# Exploring a minibinder for a Ladona fulva protein

The target is an NAD-dependent epimerase/dehydratase domain-containing protein from Ladona fulva.

Target sequence: MICAQVHSAKLENKPTVQVLGTGKPLRQFIYSKDLGKLIVWVLREYPEVQPIILSVGEEDEVSIKDAAVAIKDAFGYEGELVFDTSAADGQFKKTASNAKLRKYLLDFKFTPFCQAIKETVDWYNENYEHIRK

Starting binder sequence: GKERYVLYIVFEFPDDDDELEIELELELDDDDDEDIVGDVDDDVTFSLSVNDDGVELKFEGVEGFPFVNVAVVSVRRRSS

Every structure and outcome here is computed, and none is measured.

## 1. P14A, L48F and V68S

How would binding shift if the binder took on P14A, L48F and V68S?

Prediction: It would likely weaken sharply. Originally, binder Pro14 rests against target Arg27 and Phe29, Leu48 against target Gly36, Ile39 and Val40, and Val68 against target Ile30 and Leu35. The variant cannot be placed reliably, so its contacts are unknown and no single swap can be blamed.

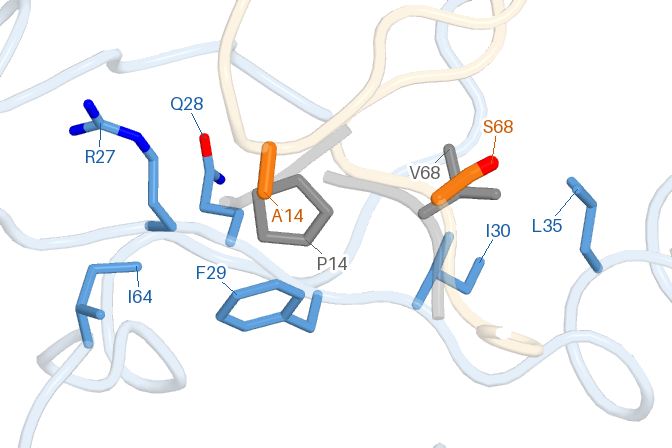
P14A and V68S near target Arg27, Phe29, Ile30 and Leu35, with old side chains gray, new ones orange and target residues blue. The close-ups each come from a single predicted structure, whose polar contacts are dashed; the text goes by what most predictions agree on, which may be fewer bonds.

## 2. P14K, V55L and N69Y

Do P14K, V55L and N69Y together improve, impair or maintain binding?

Prediction: They likely impair it severely. In the parent sequence, binder Val55 lies against a target helix at Gly36, Lys37 and Val40, while Asn69 hydrogen-bonds to the backbone of target Gln28. Larger side chains may fit poorly, but Pro14 also changes and no dependable complex emerges.

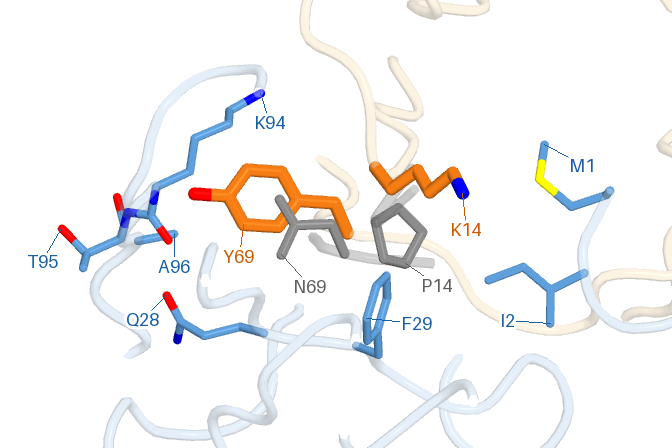
N69Y and P14K near target Gln28, Phe29 and Lys94.

## 3. D16M

Does D16M leave binding intact?

Prediction: Yes, essentially untouched. Binder Asp16, in a loop, only grazes target Lys94, and methionine only grazes target Met1. Neither seems to contribute much, and the parent sequence stays.

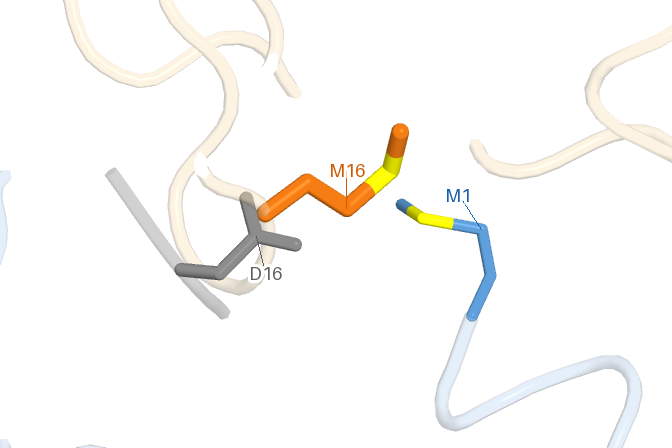
D16M beside target Met1.

## 4. P14D and F65V

What would P14D and F65V do to binding?

Prediction: They would probably weaken it. Binder Asp14 keeps only faint contact with target Arg27 and Phe29, losing proline's backbone hydrogen bond. Val65 gives up phenylalanine's contacts with target Cys3, Phe29 and Ile71. Either loss could matter.

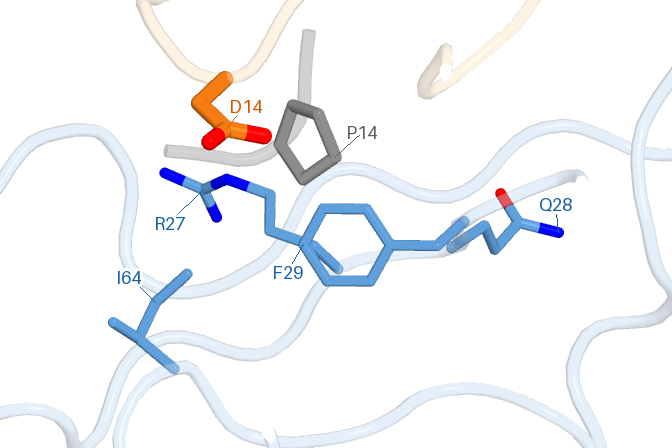
P14D near target Arg27 and Phe29.

## 5. I9L, F13I and P14E

Is binding improved, impaired or maintained by I9L, F13I and P14E?

Prediction: Likely impaired. Binder position 9 still skims target Ile39, while position 13 loses its light touch on target Lys94. Glu14 leaves target Arg27 and Phe29 for Met1. Binder Phe11 also loses target Leu35 and Ile39, suggesting a disturbance beyond the swapped positions.

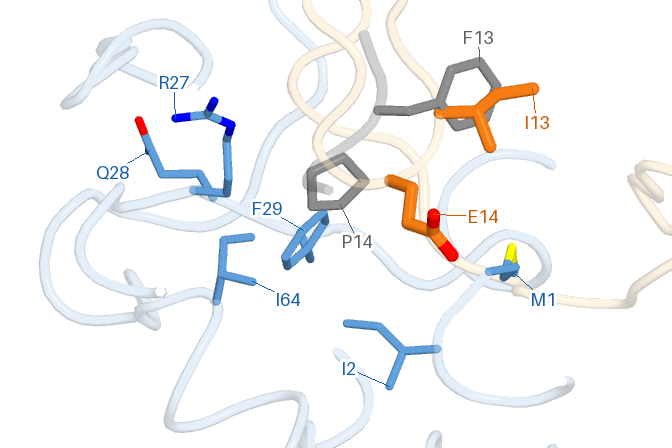
P14E and F13I near target Met1, Arg27 and Phe29.

## 6. L7Q and P66A

Does binding survive L7Q and P66A intact?

Prediction: No, it suffers greatly. In the parent sequence, binder Leu7 meets target Leu43, while Pro66 touches target Tyr31 and Thr120 and bonds through its backbone to Ser32. Polar glutamine may suit a leucine neighbor poorly, but with no trustworthy placement the cause remains open.

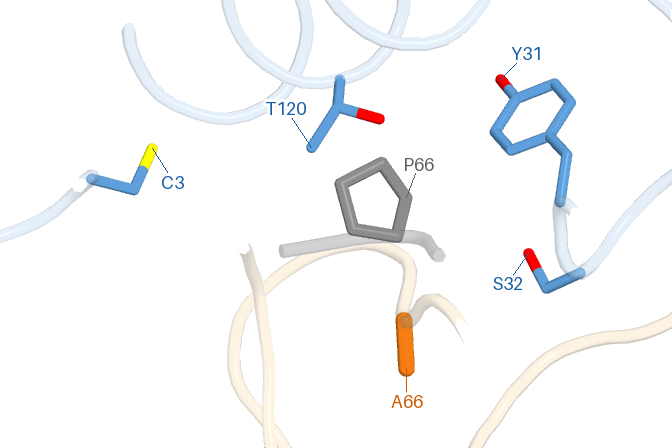
P66A near target Tyr31, Ser32 and Thr120.

## 7. D15V and V70S

How would binding respond to D15V and V70S?

Prediction: It would probably strengthen. Binder position 15 remains marginal, near target Ile64. Ser70 trades valine's packing against target Ser55 for light contacts with Ile53, Leu54, Ser55 and Ala96. The benefit may be indirect: binder Ile9 now settles against target Ile39, and Asn69 bonds to the backbone of target Lys94. This variant becomes the parent sequence.

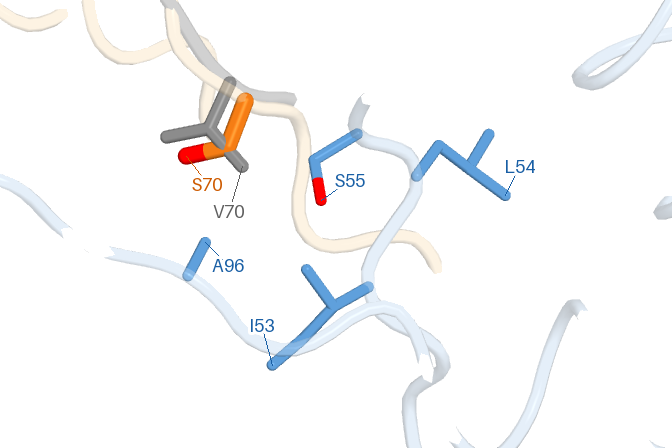
V70S near target Ile53, Leu54, Ser55 and Ala96.

## 8. E34L

Would E34L improve, impair or maintain binding?

Prediction: It likely improves it. Binder Glu34, on a strand, has no lasting target contact, whereas leucine reaches target Val40. A nonpolar side chain plausibly helps by covering this hydrophobic spot on the helix. The swap is carried forward.

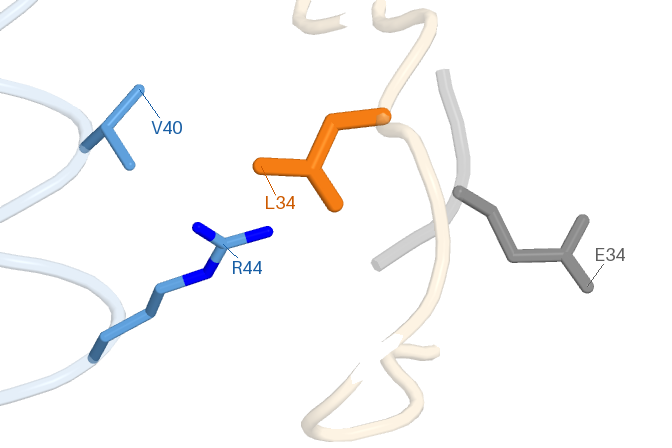
E34L near target Val40 and Arg44, with the old binder overlaid on the new pose.

## 9. D30M, G64D and F65L

Do D30M, G64D and F65L leave binding intact?

Prediction: Yes, and they improve it. Binder Met30 reaches target Leu43, where aspartate made no stable contact. Gly64 bonded to target Tyr124 through its backbone; Asp64 bonds through its side chain and also touches target Met1 and Ala4. Leu65 surrenders target Cys3 and Phe29, only brushing Ser32. The gains may outweigh that loss, though credit cannot be divided. All three swaps join the parent sequence.

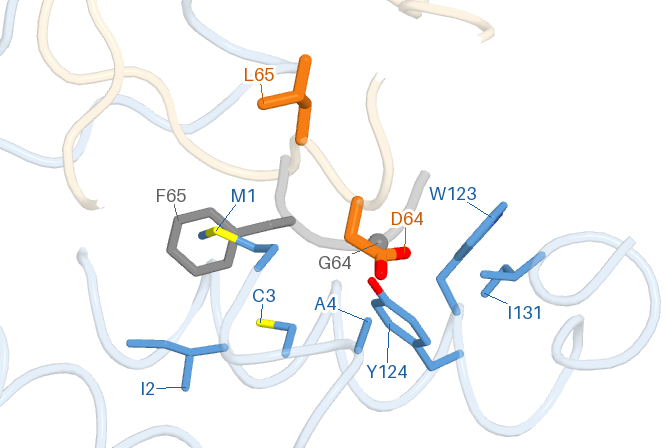
G64D and F65L near target Met1, Cys3, Ala4 and Tyr124.

## 10. D17N, P66L and V73M

How would binding change with D17N, P66L and V73M?

Prediction: It would likely weaken greatly. Neutral Asn17 loses the binder's salt bridge to target Lys94. Leu66 preserves proline's contacts. Met73 keeps valine's contacts, including target Val42 and Leu54, and adds Ile39 and Leu43. The lost charge pair or crowding by methionine could be responsible.

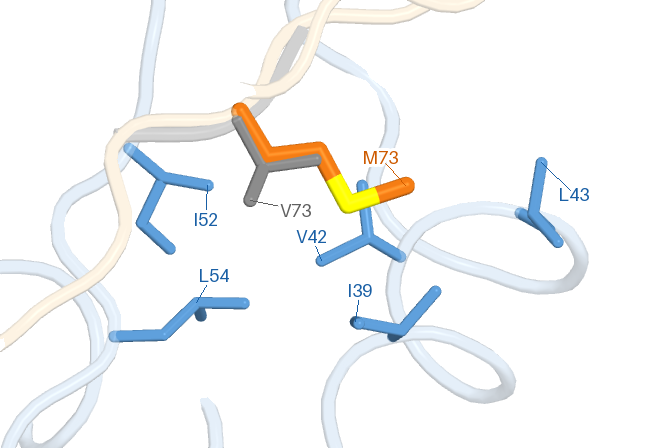
V73M among target Ile39, Val42, Leu43 and Leu54.

## 11. D16M

In the current parent sequence, does D16M improve, impair or maintain binding?

Prediction: It likely maintains it. Binder residue 16 now hydrogen-bonds to target Lys94 through its backbone, which methionine does equally well. The swap is not kept.

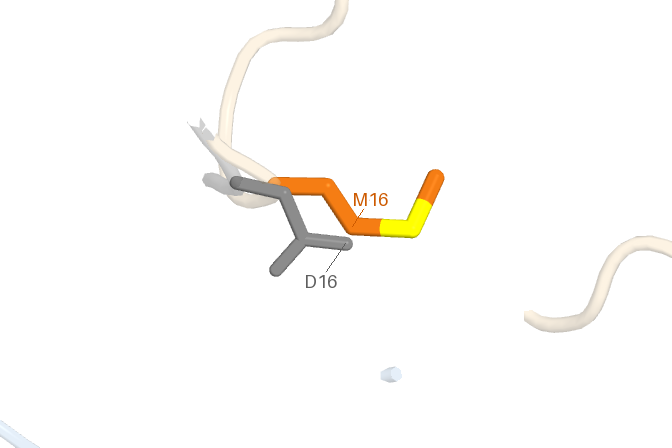
D16M, with no target residue near enough to draw.

## 12. E12R and L26V

Is binding preserved with E12R and L26V?

Prediction: No, it is impaired. Binder Glu12 lies against target Lys94, which the like-charged arginine hardly reaches. Position 26 has no persistent target contact either way. Elsewhere, binder Met30 loses target Leu43 and Asp64 its bond to target Tyr124, so the harm may be indirect.

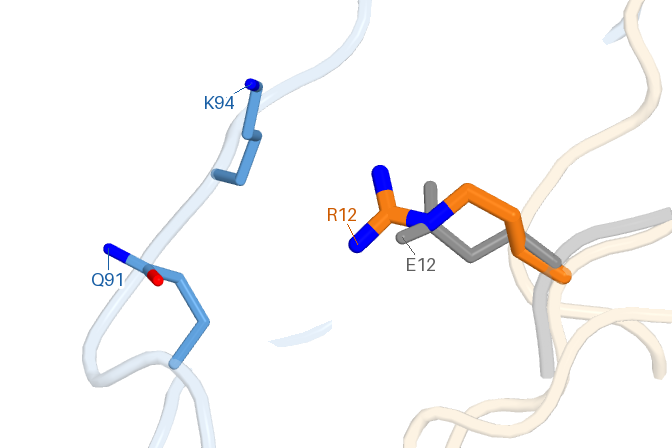
E12R near target Gln91 and Lys94.

## 13. P14Q

How would binding shift with P14Q alone?

Prediction: It would probably weaken. Binder Gln14 still touches target Arg27 and Phe29, adds Ile64, and replaces proline's backbone bond to Arg27 with a side-chain bond. However, binder Phe13 and Asp16 lose their backbone bonds to target Lys94. Proline's rigid ring probably holds this loop in a useful shape.

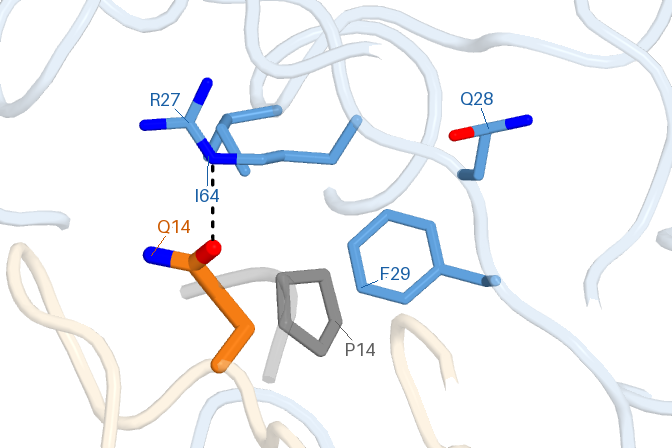
P14Q near target Arg27, Phe29 and Ile64.

## 14. L7G, D17R and V55A

Would L7G, D17R and V55A improve, impair or maintain binding?

Prediction: They likely impair it. Binder Gly7 loses leucine's slight contact with target Leu43, and the shorter Ala55 no longer reaches target Val40. Arg17 reverses the charge that paired with target Lys94, and the salt bridge disappears. Any of these could contribute.

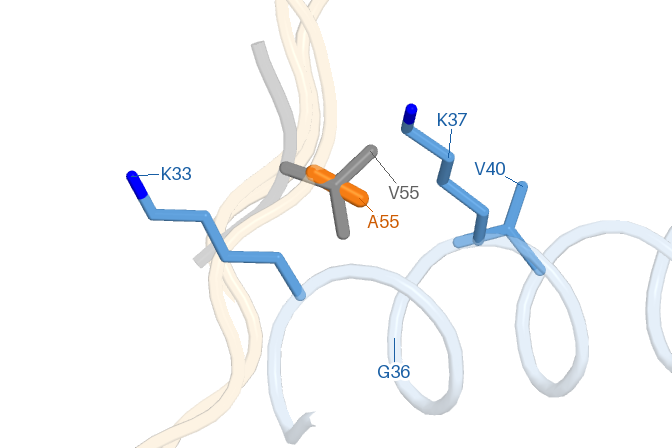
V55A near target Gly36, Lys37 and Val40.

## 15. E12R and P66F

Do E12R and P66F leave binding intact?

Prediction: Yes, about unchanged. Binder Arg12 stays against target Lys94 and adds a hydrogen bond to Gln91. Phe66 keeps proline's backbone bond to target Ser32 and extends to Trp123 and Tyr124. These extra contacts bring no clear benefit, so the parent sequence stands.

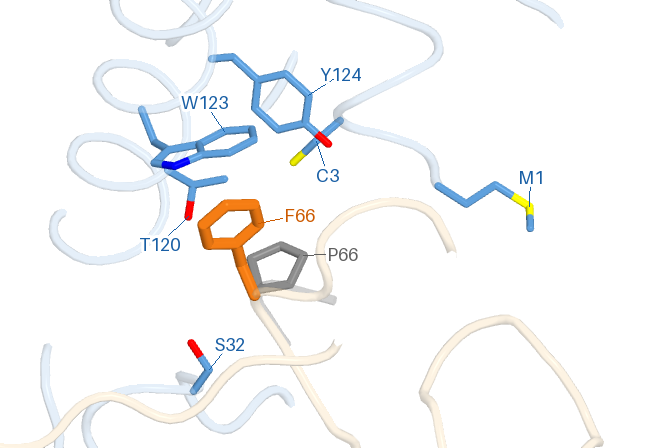
P66F near target Ser32, Thr120, Trp123 and Tyr124.

## 16. P66E

What would P66E do to binding?

Prediction: It would probably not shift. Like proline, binder Glu66 touches target Thr120 and bonds backbone to backbone with Ser32; it also gains hydrogen bonds to target Ser32 and Tyr124. The backbone seems to matter more than the side chain here. The swap is not adopted.

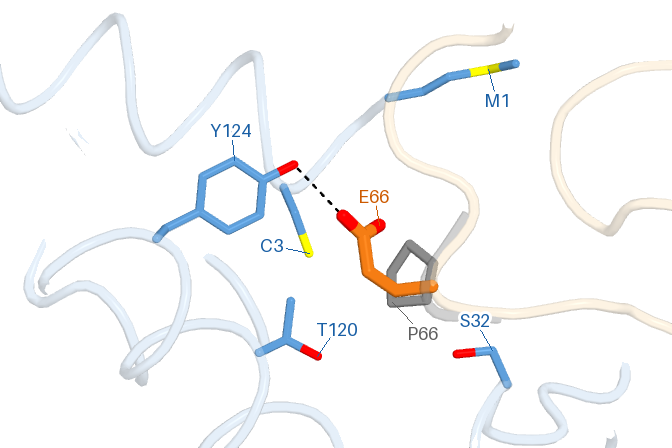
P66E near target Ser32, Thr120 and Tyr124.

## 17. L26P and I36V

Is binding improved, impaired or maintained by L26P and I36V?

Prediction: Likely impaired. Binder Pro26 gains a faint contact with target Leu43, Val36 loses isoleucine's, and Met30 slips off that same target residue. Both swaps lie in strands, and proline, lacking a backbone hydrogen-bond donor, may distort the binder's sheet.

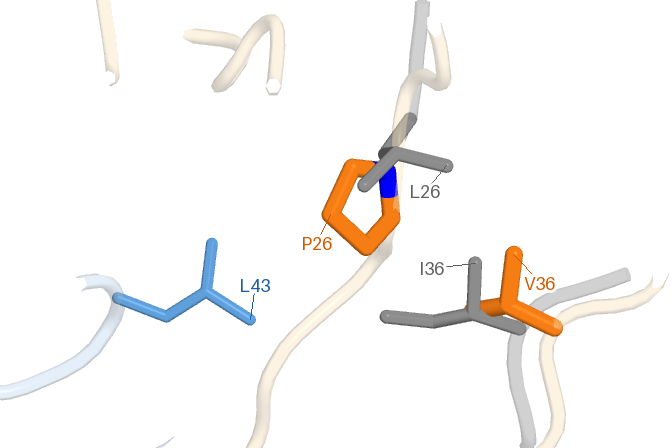
L26P and I36V near target Leu43.

## 18. E12R and D64P

Does binding hold up with E12R and D64P?

Prediction: Yes, essentially unchanged. Binder Arg12 only brushes target Gln91 and Lys94. Pro64 exchanges aspartate's contacts, including the bond to target Tyr124, for packing against Trp123 and Tyr128, which may compensate. The parent sequence is retained.

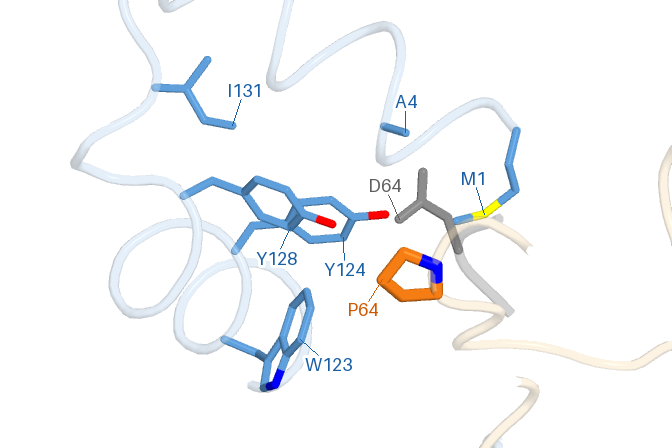
D64P near target Trp123, Tyr124 and Tyr128.

## What this target wants from a binder

The best design is variant 9, carrying D15V, D30M, E34L, G64D, F65L and V70S. It is predicted to bind far better than the start, with a confidently modelled interface.

Final binder sequence: GKERYVLYIVFEFPVDDDELEIELELELDMDDDLDIVGDVDDDVTFSLSVNDDGVELKFEGVEDLPFVNSAVVSVRRRSS

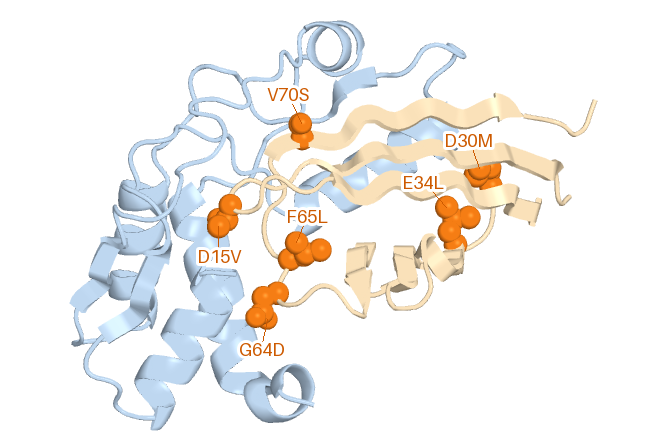
The whole final complex, with the target pale blue, the binder pale orange and side chains that differ from the start as orange spheres.

The predictions favor nonpolar cover for the target's helical surface from Leu35 to Leu43. Binder Ile9, Phe11, Met30, Leu48, Val50, Val55, Leu57, Val73 and Val75 supply it, and leucine at 34 is the one swap that helps when tested alone. Binder Phe67, never varied, nestles among target Phe29, Tyr31, Phe113, Ala116 and Ile117. The backbones of binder residues 66, 68, 71 and 73 bond to target Ser32, Ile30, Leu54 and Ile52, respectively.

They also favor proline at binder position 14, beside target Arg27 and Phe29, and, less certainly, aspartate at 17, opposite target Lys94. Binder positions 12, 16, 64 and 66 accept some very different side chains.

The clearest thing to avoid is replacing Pro14. Removing the negative charge at 17, altering Leu26 or resizing Val55 also looks risky, though these changes come only in combinations. Extra contacts alone do not ensure stronger predicted binding.